Our target is a Lacal_2735 family protein from Flavobacteriia, possibly just one domain of it: MSRINQLQRYREHLEERYRKLVERANDYKYEDECKSDRSAFKAMRILEKLNKVRYLDKDFSNTTM

Our starting binder is a nanobody of 122 residues: QVQLQESGGGLVQAGGSLRLSCAAAGRGFSINAMGWFRQAPGKEREFVGTMTWGRGSTYYADSVKGRFIISRDNAKNTVYLQMNSLKPEDTAVYYCAALYQDTSTGEIDYYWGQGTQVTVSS

The site is helical. The target offers a largely hydrophobic surface of Y18, V22, F41, M44, L47 and L50, bordered by polar residues such as E23, N26, K29, E33 and D37. The nanobody meets it with all three binding loops, CDR1 to CDR3, and part of its framework.

We number each chain sequentially, without an antibody scheme. Nothing here comes from an assay: every structure and every effect on binding is a model's prediction. Each candidate makes its changes to the running best, which is initially the starting nanobody.

## Candidate 1

We begin with G35Y+Y110L. G35, in CDR1, only grazes target M44, while Y110, in CDR3, rests against target Y18, L47 and L50.

Predicted binding is reduced, so we keep the starting design. The model finds no reliable placement for this candidate. Crowding at 35 and lost aromatic packing at 110 are both plausible causes.

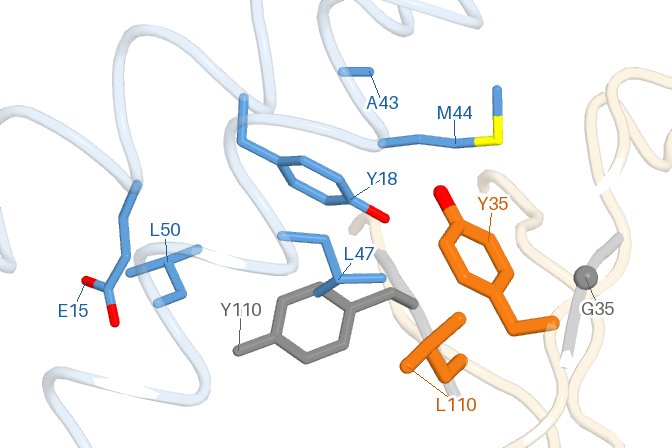
G35Y+Y110L near target Y18, M44, L47 and L50, with old side chains gray, new ones orange and target residues blue. Only one of the repeated predictions is pictured each time, with dashes for its possible hydrogen bonds; only those that persist from model to model count as bonds in the text.

## Candidate 2

Next comes L99T+I108D, both in CDR3. L99 contacts target Y18, V22, A43, M44 and L47, and I108 lies along target R19, V22 and E23.

Predicted binding is essentially unchanged, and the running best stays. T99 retains target Y18, M44 and L47, while D108 retains only V22. A new backbone hydrogen bond from binder F47 to target E48 may offset the lost packing.

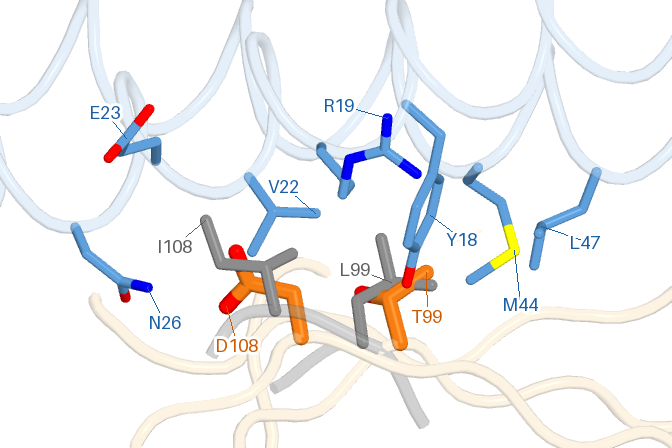
L99T+I108D among target Y18, R19, V22, E23, M44 and L47.

## Candidate 3

Now take Y59W+Q101R. Y59, in CDR2, leans on target F41, and Q101, in CDR3, hydrogen-bonds to target N26.

The pair is predicted to boost binding, and we carry both forward. W59 reaches target D37 as well as F41, while R101 only brushes N26. Elsewhere, binder I108 picks up target Y18, and the backbone of binder F47 bonds to target E48. The broader ring may help, but we cannot separate the two changes.

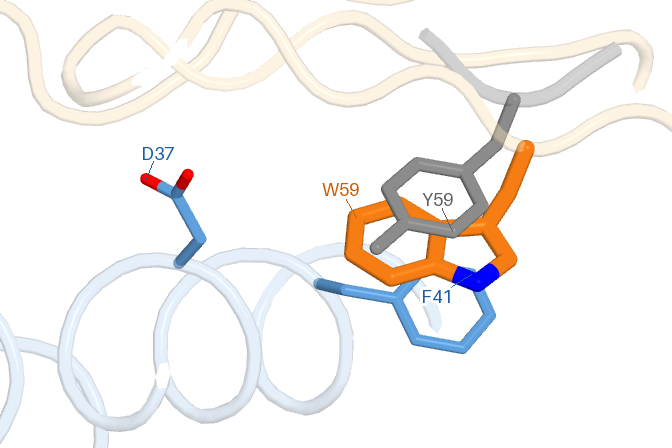
Y59W beside target D37 and F41.

## Candidate 4

L99V shortens a side chain that sits against target Y18, A43, M44 and L47.

The predicted effect is positive, and V99 joins the running best. It still meets target Y18, A43 and M44, though no longer L47. Perhaps a compact hydrophobic residue fits here with less strain; the contacts alone do not explain the gain.

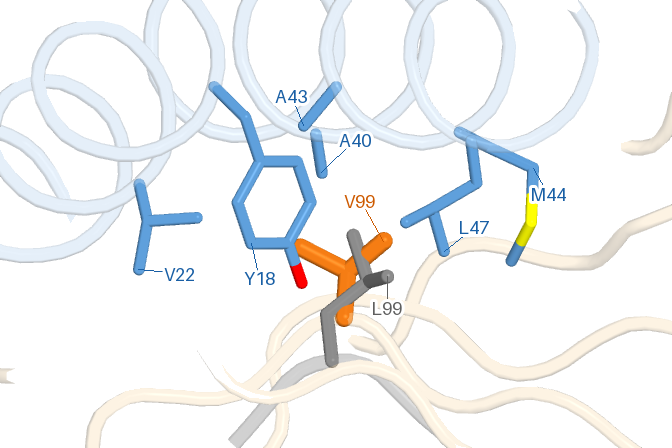
L99V among target Y18, V22, A43, M44 and L47.

## Candidate 5

T52Y+R55Y puts two rings into CDR2. T52 hydrogen-bonds to target D37. R55 bonds to the same aspartate through its backbone and also touches target E33.

By the model, this candidate is far less likely to bind, and we drop it. There is no trustworthy pose to inspect, but the rings may disrupt the loop's close fit around target D37.

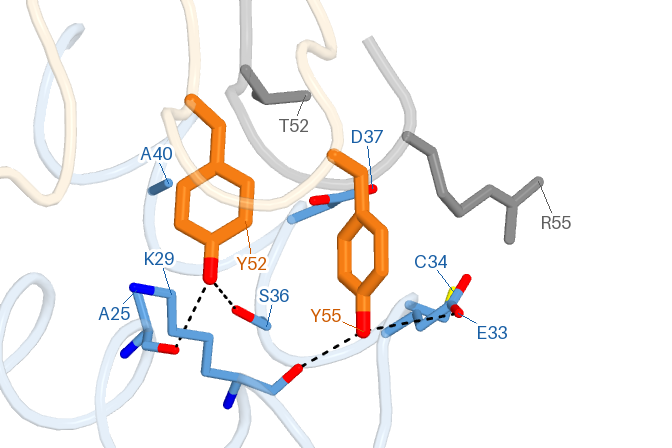
T52Y+R55Y near target K29, E33, C34 and D37.

## Candidate 6

N32G+R101G removes two side chains. N32, in CDR1, hydrogen-bonds to target N26, and R101, in the current structure, forms a salt bridge with target E23.

The candidate is predicted to bind worse, so neither glycine stays. G32 scarcely reaches target A40, and G101 only skims V22 and N26. Binder D109 also loses its backbone bond to target Y18. Lost polar contacts and floppier loops could both contribute.

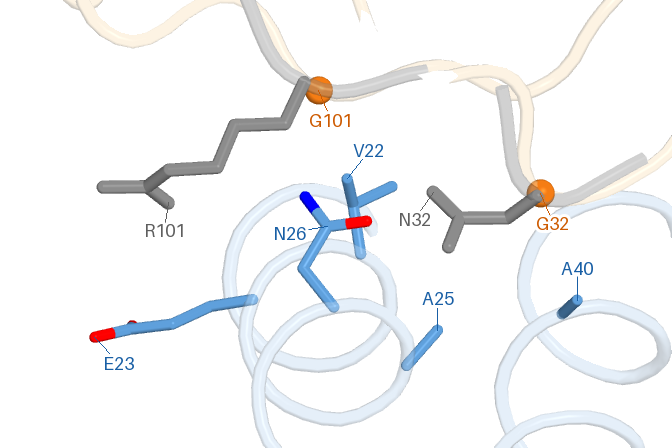
N32G+R101G with target V22, E23, N26 and A40.

## Candidate 7

Consider G35D+Y110Q. G35 is just within reach of target M44, and Y110 lies on target L47 and L50.

Predicted binding is sharply reduced, and the running best stands. The model cannot place this binder with confidence. Both changes bring polar groups toward hydrophobic surface, where shedding water is probably costly.

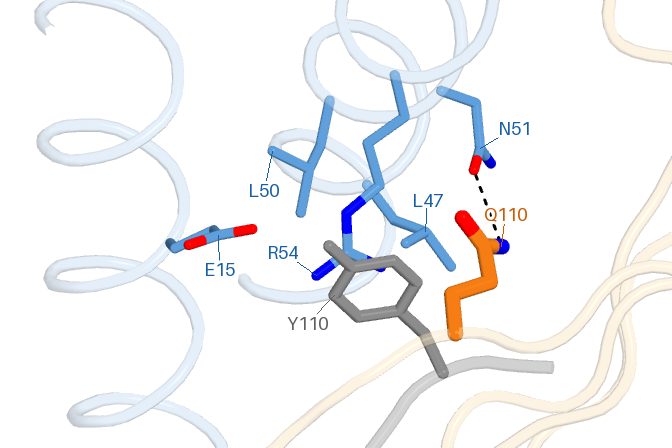
Y110Q near target L47, L50, N51 and R54.

## Candidate 8

T58V+W59D alters two neighbors in CDR2. T58 has no consistent contact with the target, while W59 sits on target F41.

The predicted effect is roughly neutral, and we keep T58 and W59. D59 still touches target F41 and adds a salt bridge to target R45. That charge pair may compensate for the missing ring.

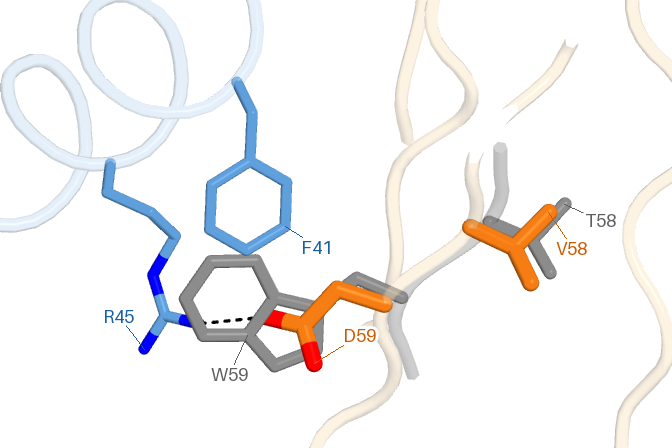
T58V+W59D beside target F41 and R45.

## Candidate 9

G54Y replaces a CDR2 glycine that makes only glancing contact with target D37.

This change is predicted to diminish binding and is set aside. Y54 does pack against target K29, so the contacts offer no clear explanation. A stiff, bulky ring may be awkward in this part of the loop.

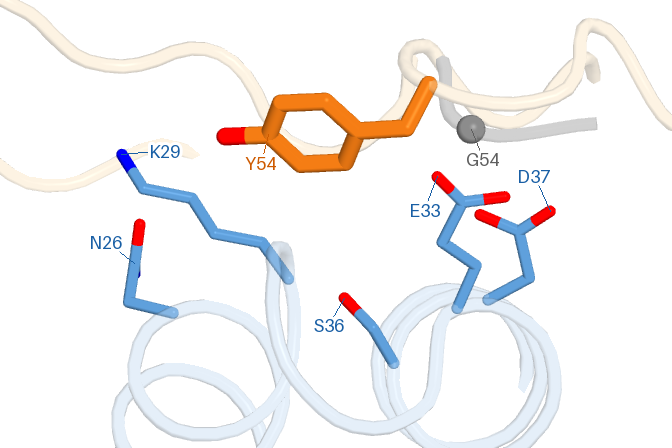
G54Y near target K29, E33 and D37.

## Candidate 10

G54R starts from the same glycine, at the edge of target D37.

Predicted binding is about the same, so glycine remains. The new arginine packs against target K29, Y30 and E33, forms a salt bridge with E33, and makes hydrogen bonds involving backbone atoms with K29 and D37. The cost of immobilizing a long, well-solvated side chain may cancel those gains.

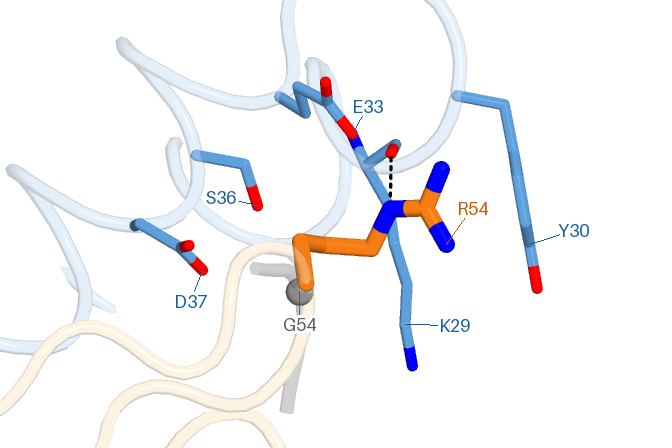
G54R among target K29, Y30, E33 and D37.

## Candidate 11

A98G removes a methyl group from CDR3, where A98 hardly meets target Y18 and L47.

The model predicts little difference in binding, and we retain alanine. G98 has the same faint contacts, which suggests that the methyl contributes little to the interface.

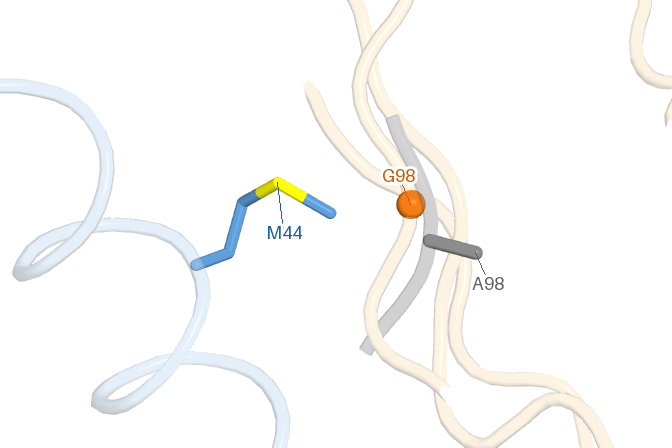
A98G with target M44 nearby.

## Candidate 12

Y100M changes a CDR3 residue that lightly brushes target Y18 and V22.

Predicted binding is improved, and M100 is carried forward. Methionine merely grazes target V22, and binder V99 and D109 both lose contacts with target Y18. These contacts do not account for the gain; an effect on the loop's shape is one possibility.

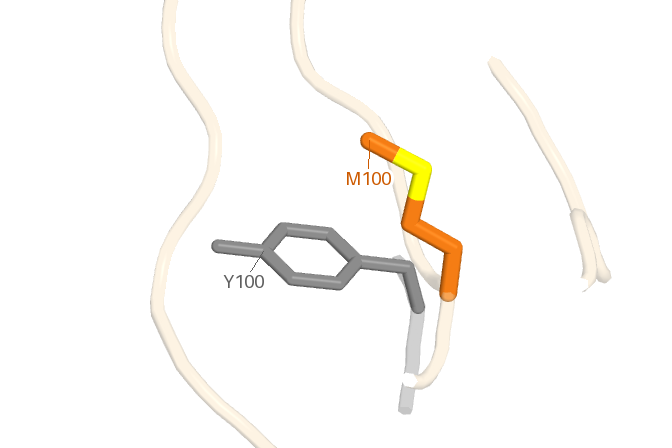
Y100M, with no target residue close enough to draw.

## Candidate 13

In N32F+G54A, the outgoing asparagine touches target A25 and hydrogen-bonds to N26. The glycine, in the current structure, bonds through its backbone to target D37.

This candidate is predicted to bind better and becomes the running best. F32 spreads across target V22, A25, N26 and K29. A54 keeps the backbone bond and adds packing on target E33, while binder W53 gains its own backbone bond to D37. Wider helix coverage and a better-seated CDR2 could each be responsible.

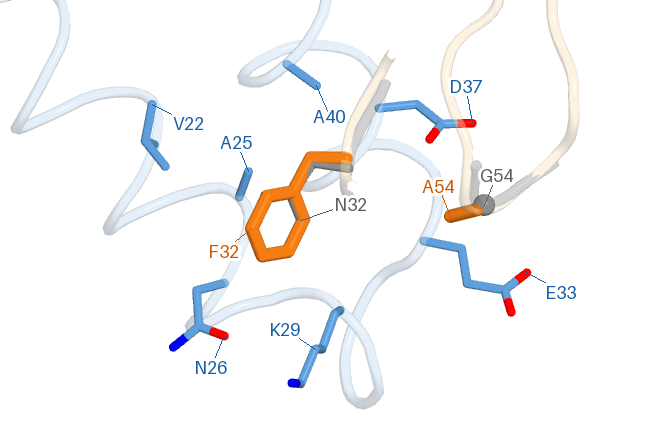
N32F+G54A with target V22, A25, N26, K29, E33 and D37.

## Candidate 14

Now we have F32N+I108H. F32 covers target V22, A25, N26 and K29, and I108 covers target Y18, R19, V22 and E23.

The predicted effect is negative, so we adopt neither change. N32 touches target A25 and recovers the hydrogen bond to N26, while H108 holds only Y18. Thinner hydrophobic packing along this helix is the likely cause, though we cannot assign it to one position.

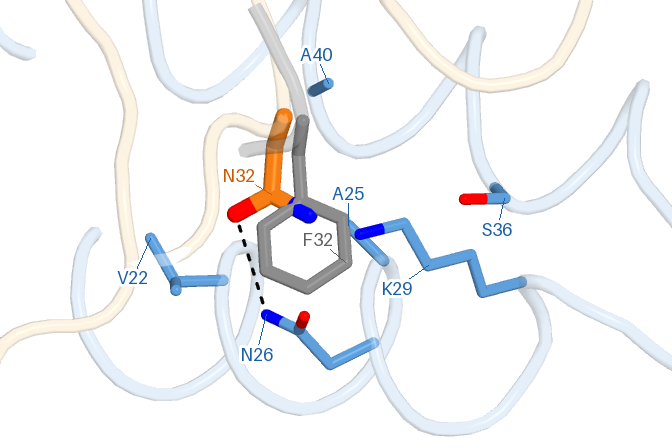
F32N against target V22, A25, N26 and K29.

## Candidate 15

M100Y restores the original tyrosine, replacing a methionine in marginal contact with target V22.

The reversal is predicted to diminish binding, and methionine stays. Y100 itself only skims target Y18 and V22. Some contacts appear elsewhere, but binder R101 loses its salt bridge to target E23, and binder F32 loses target K29. Both directions of this swap favor methionine, probably through indirect effects.

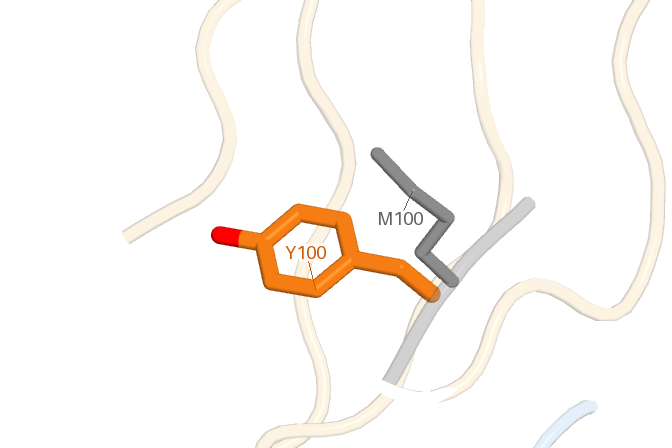
M100Y, with no target residue near enough to appear.

## Candidate 16

A54Y replaces an alanine that touches target E33 and bonds through its backbone to D37.

By the model, binding becomes less likely, so we keep A54. Y54 preserves both contacts and reaches target K29 and S36, but binder W53 loses its backbone bond to D37. Tyrosine now trails both glycine and alanine here, perhaps because its ring displaces the loop.

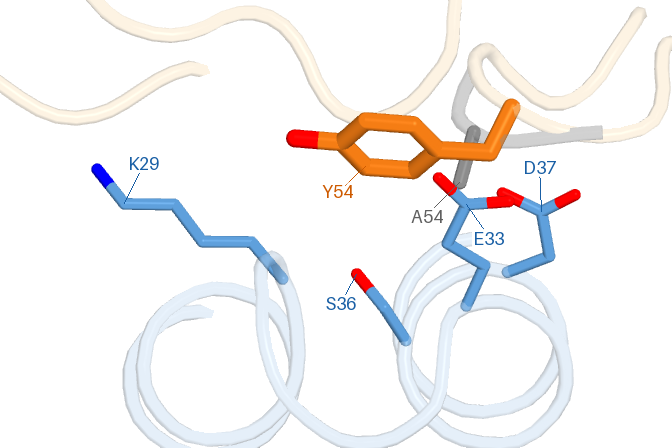
A54Y beside target K29, E33, S36 and D37.

## Candidate 17

S57Y+Y110R spans two loops. S57, in CDR2, scarcely contacts target D37, while Y110 rests on target Y18, L47 and L50.

Predicted binding is reduced, and both changes are discarded. Y57 packs against target C34 and D37. R110 keeps target Y18 and L47 but loses L50, and its positive charge sits near target R19 and R54. Repulsion is a reasonable suspect, although Y57 may contribute too.

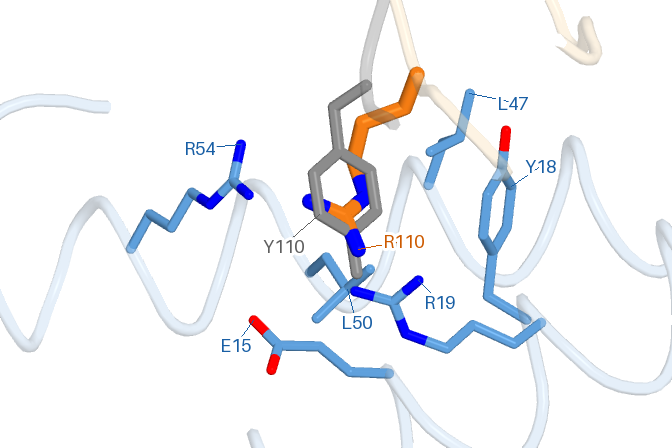
Y110R among target Y18, R19, L47, L50 and R54.

## Candidate 18

A33V enlarges a CDR1 residue that just reaches target A40 and M44.

This candidate is predicted to bind far worse, and alanine stays. V33 now packs against both residues, but binder F32 loses target V22 and K29, and binder T52 loses target F41. The branched side chain may act as a wedge, lifting its neighbors off the target.

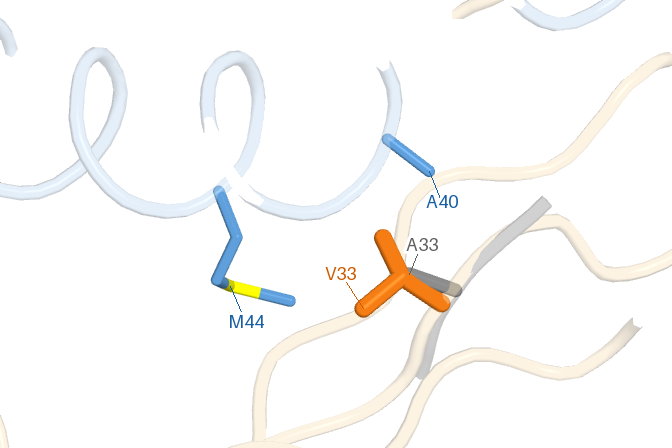
A33V facing target A40 and M44.

## Candidate 19

Y110E puts an acid in place of the ring that lies on target Y18, L47 and L50.

The predicted effect is strongly negative, so we keep tyrosine. E110 forms a salt bridge with target R54, but of its packing partners only L47 remains. Every candidate replacing Y110 is predicted to bind worse, and this one isolates the position, suggesting that the ring's packing matters more than a charge pair.

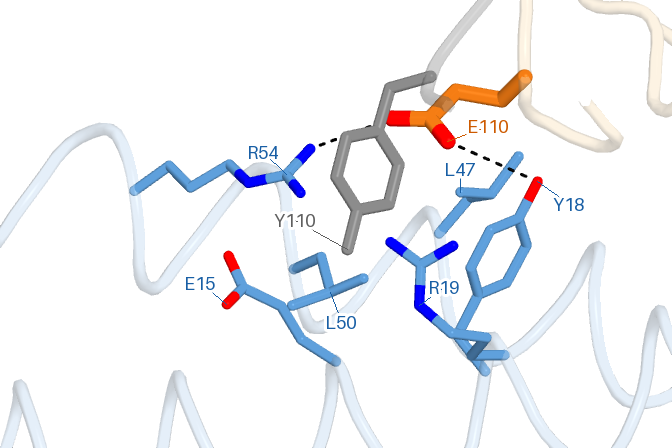
Y110E among target Y18, L47, L50 and R54.

## What the predictions favor

The overall best is candidate 13, which carries N32F+G54A+Y59W+L99V+Y100M+Q101R. It is predicted to bind far better than the starting nanobody, and the model is confident of its interface.

Here is its sequence: QVQLQESGGGLVQAGGSLRLSCAAAGRGFSIFAMGWFRQAPGKEREFVGTMTWARGSTWYADSVKGRFIISRDNAKNTVYLQMNSLKPEDTAVYYCAAVMRDTSTGEIDYYWGQGTQVTVSS

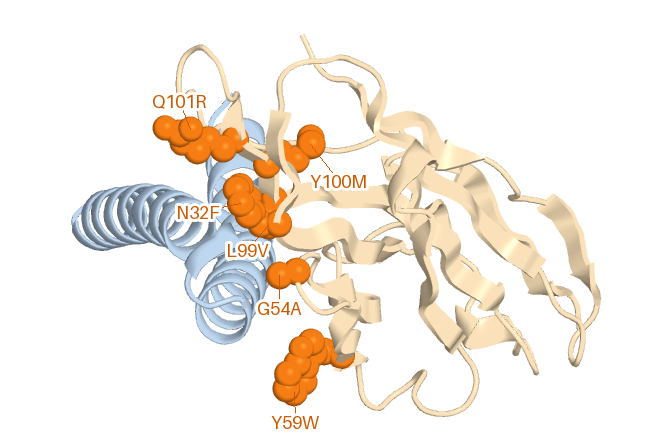
The whole final complex, with the target pale blue, the binder pale orange and side chains that differ from the start as orange spheres.

So what does this target want? The predictions favor hydrophobic coverage of its helices. The clearest case is tyrosine at binder 110, over target Y18, L47 and L50. Compact valine suits 99, while the support for F32, W59 and I108 comes only from paired changes. In the binder's framework, F37, F47 and W112 extend the packing across target M44, L47, E48 and N51, though no candidate tests them.

At the polar edges, the favored design surrounds target D37 with hydrogen bonds from binder T52 and the backbone of residues 53 to 55, and pairs binder R101 with target E23. It keeps small residues at 33, 35 and 54, and has methionine at 100 despite little direct contact there.

The predictions argue against extra bulk at binder 33, tyrosine at 54, paired tyrosines at 52 and 55, and either charge at 110. They favor adding a contact only where the surrounding fit can survive it.